Q: What is the target, and where does the binder sit?

A: It is a bacterial guanine deaminase. The site is a mostly helical surface with adjoining loops.

Q: Here is the target sequence: MTFQPSILEIQLPDWIDTFLRERPGYISPVEDRMSFVIEAAQLNVFKGTGGPFAAAVFETESGKLVSLAVNLVTSGGLSILHAEMLALALAQRKVGTYDLGRYDVPGHDLVASAEPCAMCLGAIPWSGVRRVIVGASDSDVRAIGFDEGPKIKDWKSELEKRGIATICDVRREAAVQVLLNYSLQGGKIYNSRESG

And here is the starting 90-residue minibinder: MTRKELFDKAEKLVEEYKEKAKKKDDNYAVRLYKFALFLGLYMFAKKYADEDEEDENKILEEYLKAVLNAKTEKELDKASQILIDLAKKK

Predicted complex (target, then binder):
């Protein structure tokens, strides 16, 4: 290996800054946190900046928005750029710790427009979030052709054992509509190992 | 309505509700959901523009009316199923 950069930069779509400035910085009801995330996923589809997924980190009790991200796999050219991964990374950088559940910081929600894939589920326990809120289900995502990977069948139970609460089916139909819009748009299904 | 009329109406509604969905009040969730549903109609009509089938257009018109008239998320959930079911047949 003769060359590797020392810095990796990931740029969110330009519309994210305006989106954040035009919306409240605190959102209390769980359903409204999900609606916020679903709107971002919808704009990612509408503007053609990535896949039909968004995620955000909120402080659980106060409702303070800590981070928002959208799927950038195709636009960013990196398979790990799922919305959940980016939202966690941005939140950890902003809070200044990899442990979003540390005793001396507020507890955090991860709010995802769709059930996390196997990769993102693997990341969640190490992020320190204490609650995961999900819109569309695994079956909803698979129905439009995405491979969610080899998930543990009882993943909700495994998170609960680690003190991570889960709330599913929050605004599910609205989240599914974003998936449908992506499919109707002819959005790329980025499952990798693509045969020609 | 024809497919072109449905497309033109959906396009206008997408632009209208794009702005309405930004307002944060008790009806925020309903307006955001309507935006997504009108966007769905727009994208369906665009994708299948050459398939101006009278029976399909009647279903899309039923969808449009259901979304326009809905006042609650539950009513919008019912309306959304119309387009979801139609898209599955494609």
């Amino acid at each position: 290996m003769t060359f590797q950069p020392s810095i990796l930069e990931i740029q969110l779509p330009d519309w994210i800054d305006t989106f954040l400035r035009e919306r409240p910085g605190y959102i209390s009801p769980v359903e409204d946190r999900m609606s916020f995330v679903i709107e971002a996923a919808q704009l990612n589809v509408f503007k053609g900046t990535g896949g039909p997924f968004a995620a955000a980190v909120f402080e659980t009790e106060s409702g303070k928005l800590v981070s928002l991200a959208v799927n950038l796999v195709t636009s960013g050219g990196l398979s790990i750029l799922h919305a959940e991964m980016l939202a966690l990374a941005l939140a950890q950088r902003k809070v200044g710790t990899y442990d979003l559940g540390r005793y001396d910081v507020p507890g955090h929600d991860l709010v995802a427009s769709a059930e996390p894939c196997a990769m993102c589920l693997g990341a969640i326990p190490w992020s320190g979030v204490r609650r995961v809120i999900v819109g569309a289900s695994d079956s909803d995502v698979r129905a439009i052709g995405f491979d969610e990977g080899p998930k543990i069948k009882d993943w909700k139970s495994e998170l609960e054992k680690r003190g991570i609460a889960t709330i599913c089916d929050v605004r599910r139909e609205a989240a599914v509509q974003v998936l449908l819009n992506y499919s109707l748009q002819g959005g790329k299904i980025y499952n990798s190992r693509e045969s020609g | 309505m024809t497919r072109k009329e449905l497309f033109d109406k959906a396009e206008k509604l997408v632009e209208e509700y794009k702005e309405k969905a930004k307002k944060k009040d008790d009806n925020y969730a309903v307006r955001l959901y309507k935006f997504a549903l009108f966007l769905g109609l727009y994208m369906f009509a665009k994708k299948y523009a050459d398939e101006d089938e009278e029976d399909e257009n009647k279903i899309l018109e039923e969808y449009l009316k259901a979304v326009l008239n809905a006042k609650t998320e539950k009513e919008l959930d019912k309306a959304s199923q119309i387009l979801i079911d139609l898209a599955k047949k494609k």

How should I read the comparisons?

A: All structures and outcomes here are computed, and none has been confirmed by experiment. Each mutant is compared with the parent sequence, meaning the best design so far.

Q: Leu37, in the binder's second helix, rests on target Gln177. If L37F were made, would binding suffer?

A: Yes, it is predicted to. Phe37 still meets Gln177, so the larger ring seems to add bulk without finding another partner.

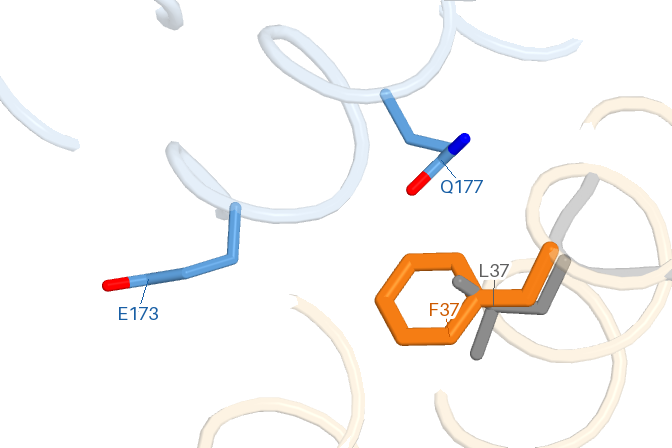
L37F is shown with the old side chain gray, the new one orange, and target Glu173 and Gln177 blue. In every panel, a dashed line is a polar contact in that particular model; only those that persist from model to model count as bonds in the text.

Q: Binder Gly40 grazes target Gln177, Asn181 and Leu184. Is G40Q worth synthesizing for tighter binding?

A: No, it is expected to bind far worse. The mutant has no reliable modelled placement, possibly because the helix lies too close to the target here to fit glutamine.

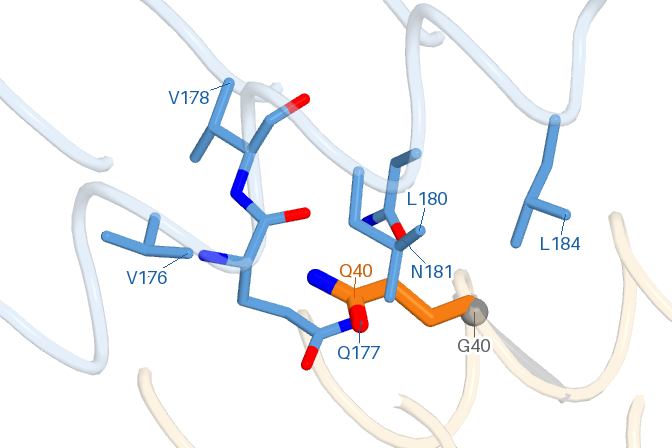
G40Q is overlaid on the parent's pose, with target Val176, Gln177, Val178, Leu180, Asn181 and Leu184.

Q: Binder Lys47 lies against target Leu184. How does K47Y compare with the parent sequence?

A: It probably underperforms by a wide margin. Tyr47 hardly reaches Leu184, suggesting that a rigid ring cannot follow the path of lysine's flexible chain.

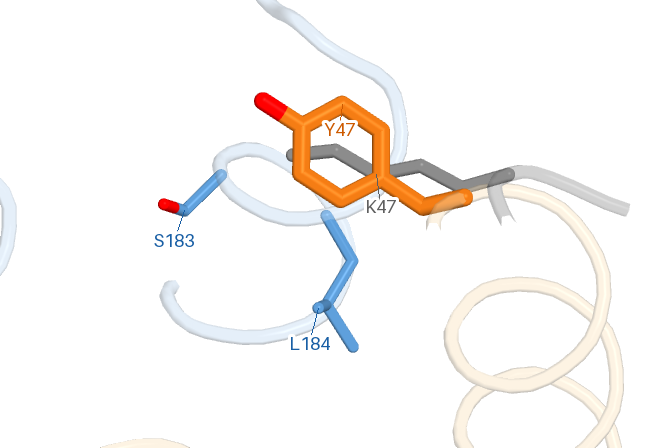
K47Y is shown with target Ser183 and Leu184.

Q: Binder Tyr33 sits on target Glu173 and Ala174. Does the Y33K mutant bind less or more avidly?

A: Far less avidly, by prediction. No dependable pose emerges, so it is only an inference that lysine fails to replace the ring's broad packing surface.

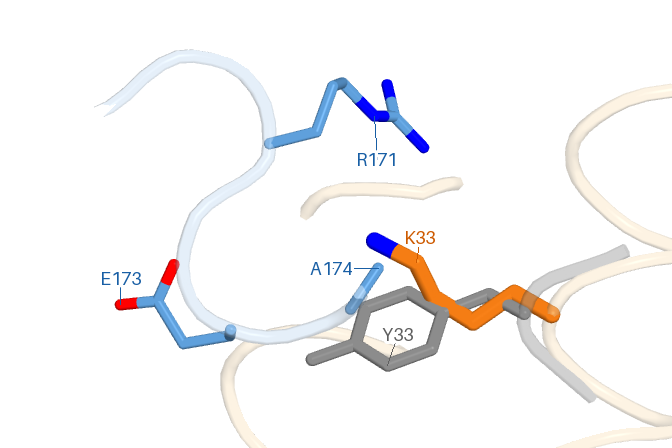
Y33K is shown with target Arg171, Glu173 and Ala174.

Q: Binder Tyr28 hydrogen-bonds to target Glu39. Would binding suffer with Y28H?

A: No, it is predicted to hold steady. His28 bonds to target Arg23 instead, which may offset the lost bond and the contacts shed by binder Lys24 and Phe35.

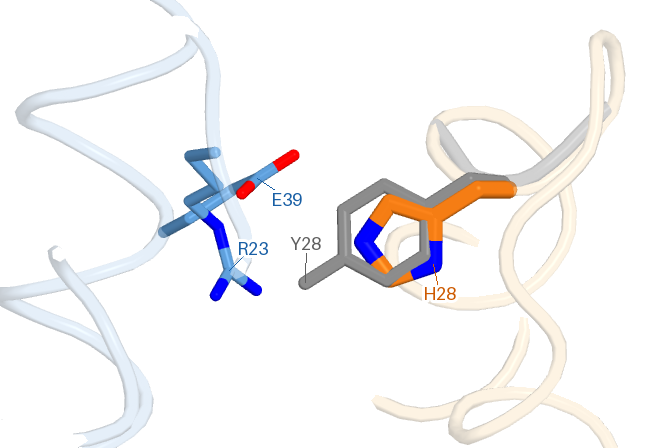
Y28H is shown with target Arg23 and Glu39, the old binder overlaid on the new pose.

Q: Back at binder Lys47, which leans on target Leu184, is K47I worth making?

A: No, its predicted binding is worse. Ile47 keeps the Leu184 contact, so touching that residue is apparently not enough. Lysine's reach or charge may matter too.

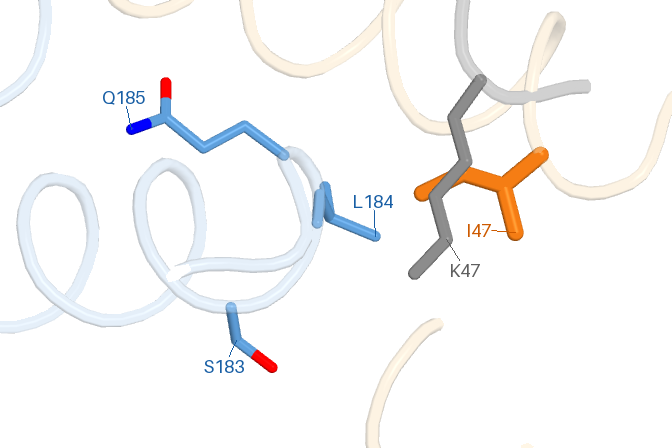
K47I is shown with target Ser183, Leu184 and Gln185.

Q: Binder Ala29 only brushes target Ser35 and Arg171. How does A29L measure up?

A: It probably matches the parent sequence. Leu29 merely skims target Glu39, so the extra hydrophobic surface seems to go unused.

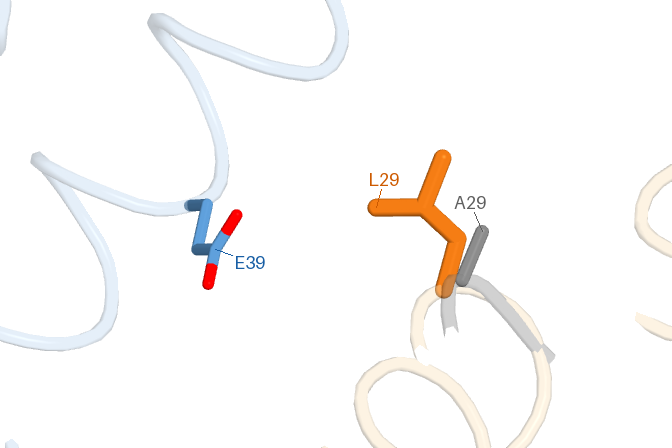
A29L is shown with target Glu39, the old binder overlaid on the new pose.

Q: L37Y replaces the binder leucine lying on target Gln177. Does that mutant bind less or more avidly?

A: Less avidly, as modelled. Tyr37 retains Gln177 but gains no hydrogen bond to the target. Both rings tried here fare worse, which suggests a space better shaped for leucine.

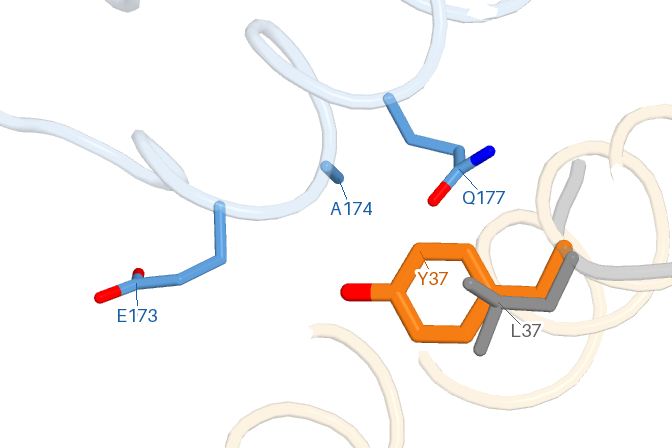
L37Y is shown with target Glu173, Ala174 and Gln177.

Q: If Y33R removed the binder ring that covers target Glu173 and Ala174, would binding suffer?

A: No, it is expected to stay level. Arg33 keeps the Ala174 contact, though it forms no salt bridge with Glu173. Its flat guanidinium group may stand in for the ring in a way that lysine, with the same charge, cannot.

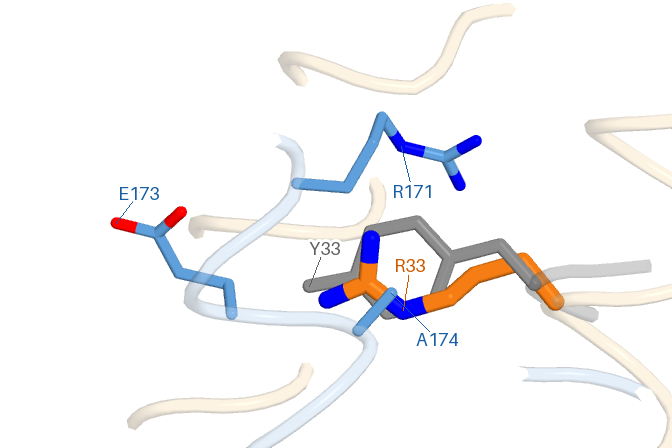
Y33R is shown with target Arg171, Glu173 and Ala174.

Q: Binder Leu39 presses against target Phe46. Is L39Y worth synthesizing?

A: Yes, likely so: predicted binding is far better, and this mutant becomes the parent sequence. Tyr39 keeps Phe46, adds packing against target Asn181 and hydrogen-bonds to target Gln185. The ring seems to suit a spot where it can span two target helices.

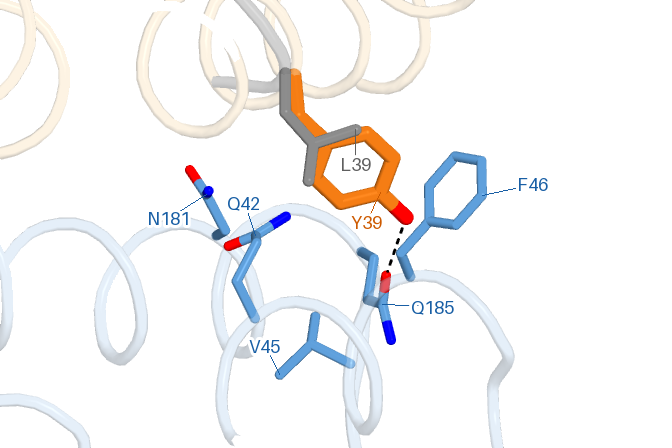
L39Y is shown with target Gln42, Val45, Phe46, Asn181 and Gln185.

Q: Binder Met43 now touches target Leu184 and Gln185. How does M43L compare with the parent sequence?

A: It probably outperforms it, and the swap is carried forward. Leu43 holds both contacts and adds target Asn181. A branched, less flexible side chain may fill this patch more snugly.

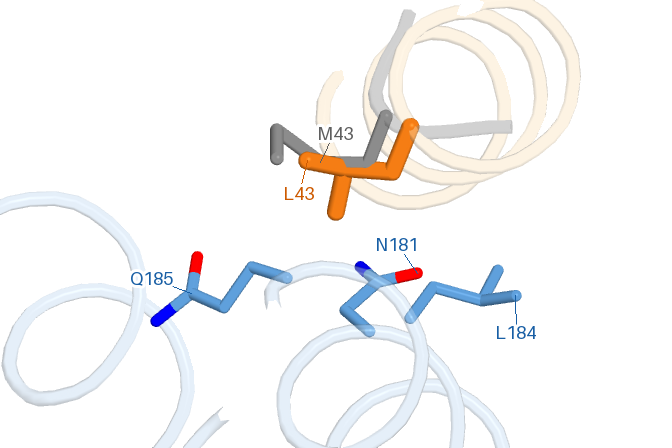
M43L is shown with target Asn181, Leu184 and Gln185.

Q: Lys24, in a binder loop, lies against target Arg23, another positive residue. Does K24F bind less or more avidly?

A: More avidly, in the prediction, so it joins the parent sequence. Phe24 settles on target Pro24 and Ile27. Binder Tyr28 also gains target Ser35 and Phe36, and binder Val14 meets target Phe46. Relief of charge repulsion and new hydrophobic packing may both contribute.

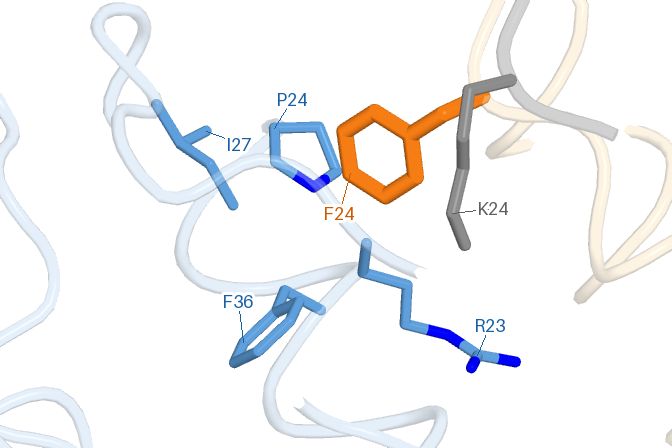
K24F is shown with target Arg23, Pro24, Ile27 and Phe36, the old binder overlaid on the new pose.

Q: Gln81, in the binder's fourth helix, has no consistent contact with the target. Would Q81K hurt binding?

A: No, computed binding holds steady. Lys81 finds no lasting partner either, which likely explains why the added charge matters little.

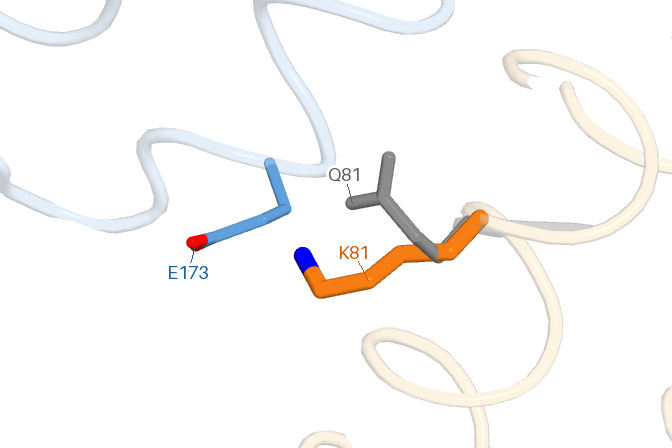
Q81K is shown with target Glu173.

Q: Binder Ala36 touches target Gln177, and its backbone hydrogen-bonds to target Asn181. Is A36N worth making?

A: Probably not, as predicted binding looks unchanged. Asn36 preserves the backbone bond and exchanges Gln177 for target Gln42, apparently an even trade.

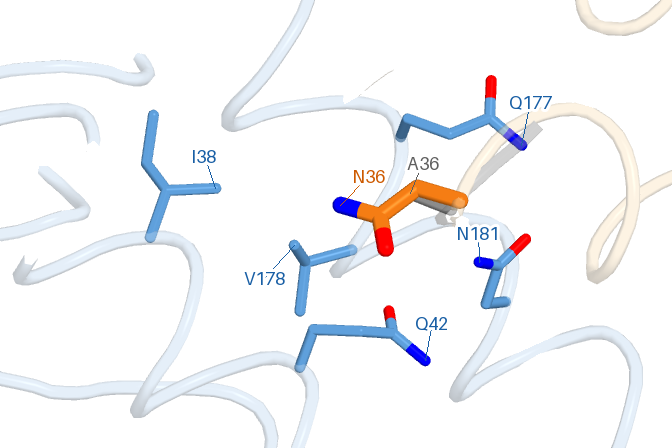
A36N is shown with target Ile38, Gln42, Gln177, Val178 and Asn181.

Q: Binder Phe44 rests on target Leu184. How does F44Y fare against the parent sequence?

A: It probably matches it. Tyr44 makes the same contact, and its hydroxyl appears to add nothing.

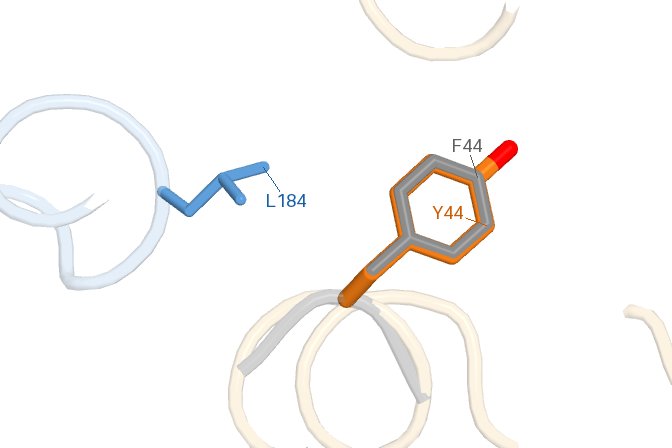
F44Y is shown with target Leu184.

Q: Y33W changes the binder tyrosine on target Glu173 and Ala174. Is binding less or more avid?

A: Far less avid, by prediction. Trp33 keeps Ala174 and reaches target Ile38 and Val178, but leaves Glu173. Binder Val14, Phe24 and Tyr28 each lose packing, and binder Glu73 nears the like-charged target Asp32. The bulkier ring may shift the whole binder out of place.

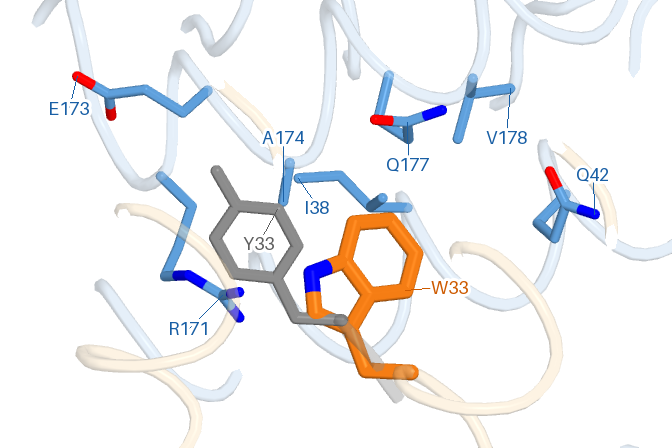
Y33W is shown with target Ile38, Gln42, Arg171, Glu173, Ala174, Gln177 and Val178.

Q: Binder Ala21 scarcely reaches target Glu39. If A21R were made, would binding suffer?

A: No, it is modelled as about the same. Arg21 forms a salt bridge with Glu39 and touches target Leu43, but it also approaches target Arg23, where repulsion may cancel the gain.

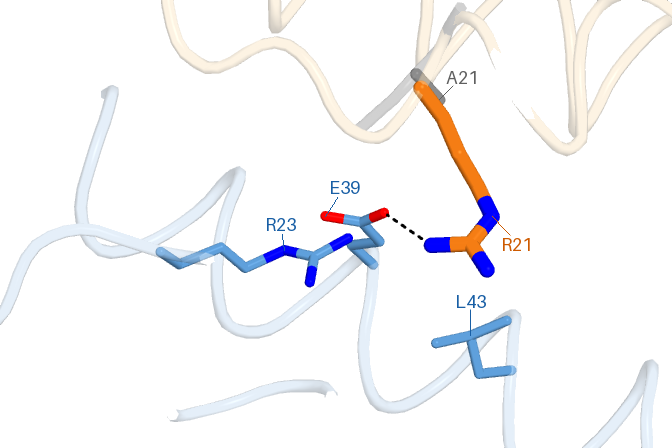
A21R is shown with target Arg23, Glu39 and Leu43.

Q: Binder Tyr39 contacts target Phe46 and Asn181 and hydrogen-bonds to Gln185. Is Y39F worth synthesizing for tighter binding?

A: Probably not, since computed binding looks unchanged. Phe39 loses the hydrogen bond but keeps both packing contacts. This suggests that the ring, more than the hydroxyl, accounts for the gain over leucine.

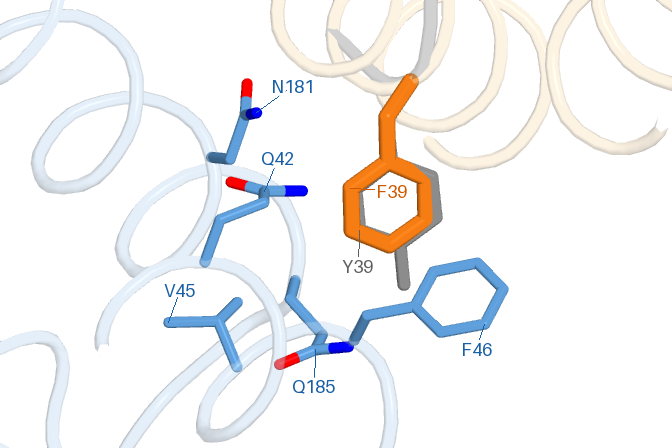
Y39F is shown with target Gln42, Val45, Phe46, Asn181 and Gln185.

Q: Which design comes out best overall?

A: The one carrying L39Y, M43L and K24F, which is predicted to bind far better than the start. Its sequence is: MTRKELFDKAEKLVEEYKEKAKKFDDNYAVRLYKFALFYGLYLFAKKYADEDEEDENKILEEYLKAVLNAKTEKELDKASQILIDLAKKK

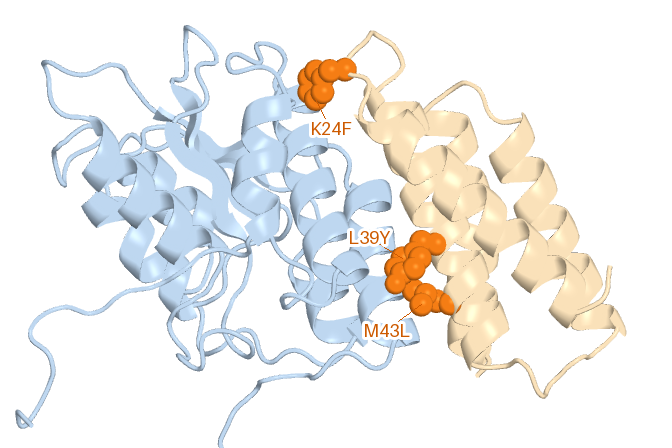
The final complex is shown with the target pale blue, the binder pale orange, and side chains that differ from the start as orange spheres.

Q: What does this target want from a binder?

A: The predictions favor close packing along the binder's second helix. They prefer tyrosine or phenylalanine at binder position 39, against target Phe46 and Asn181, and leucine at 43, against target Asn181, Leu184 and Gln185. In the binder loop, they favor phenylalanine at 24, on target Pro24 and Ile27, over a lysine beside target Arg23.

They also favor keeping the binder's tiny Gly40, aliphatic Leu37 and long, flexible Lys47, along with a flat group at 33, from tyrosine or arginine. Binder positions 21, 28, 29, 36, 44 and 81 tolerate the swaps tried without benefiting, so an extra salt bridge or hydroxyl is no guarantee of progress. The choices to avoid, as modelled, are glutamine at 40, phenylalanine or tyrosine at 37, tyrosine or isoleucine at 47, and lysine or tryptophan at 33.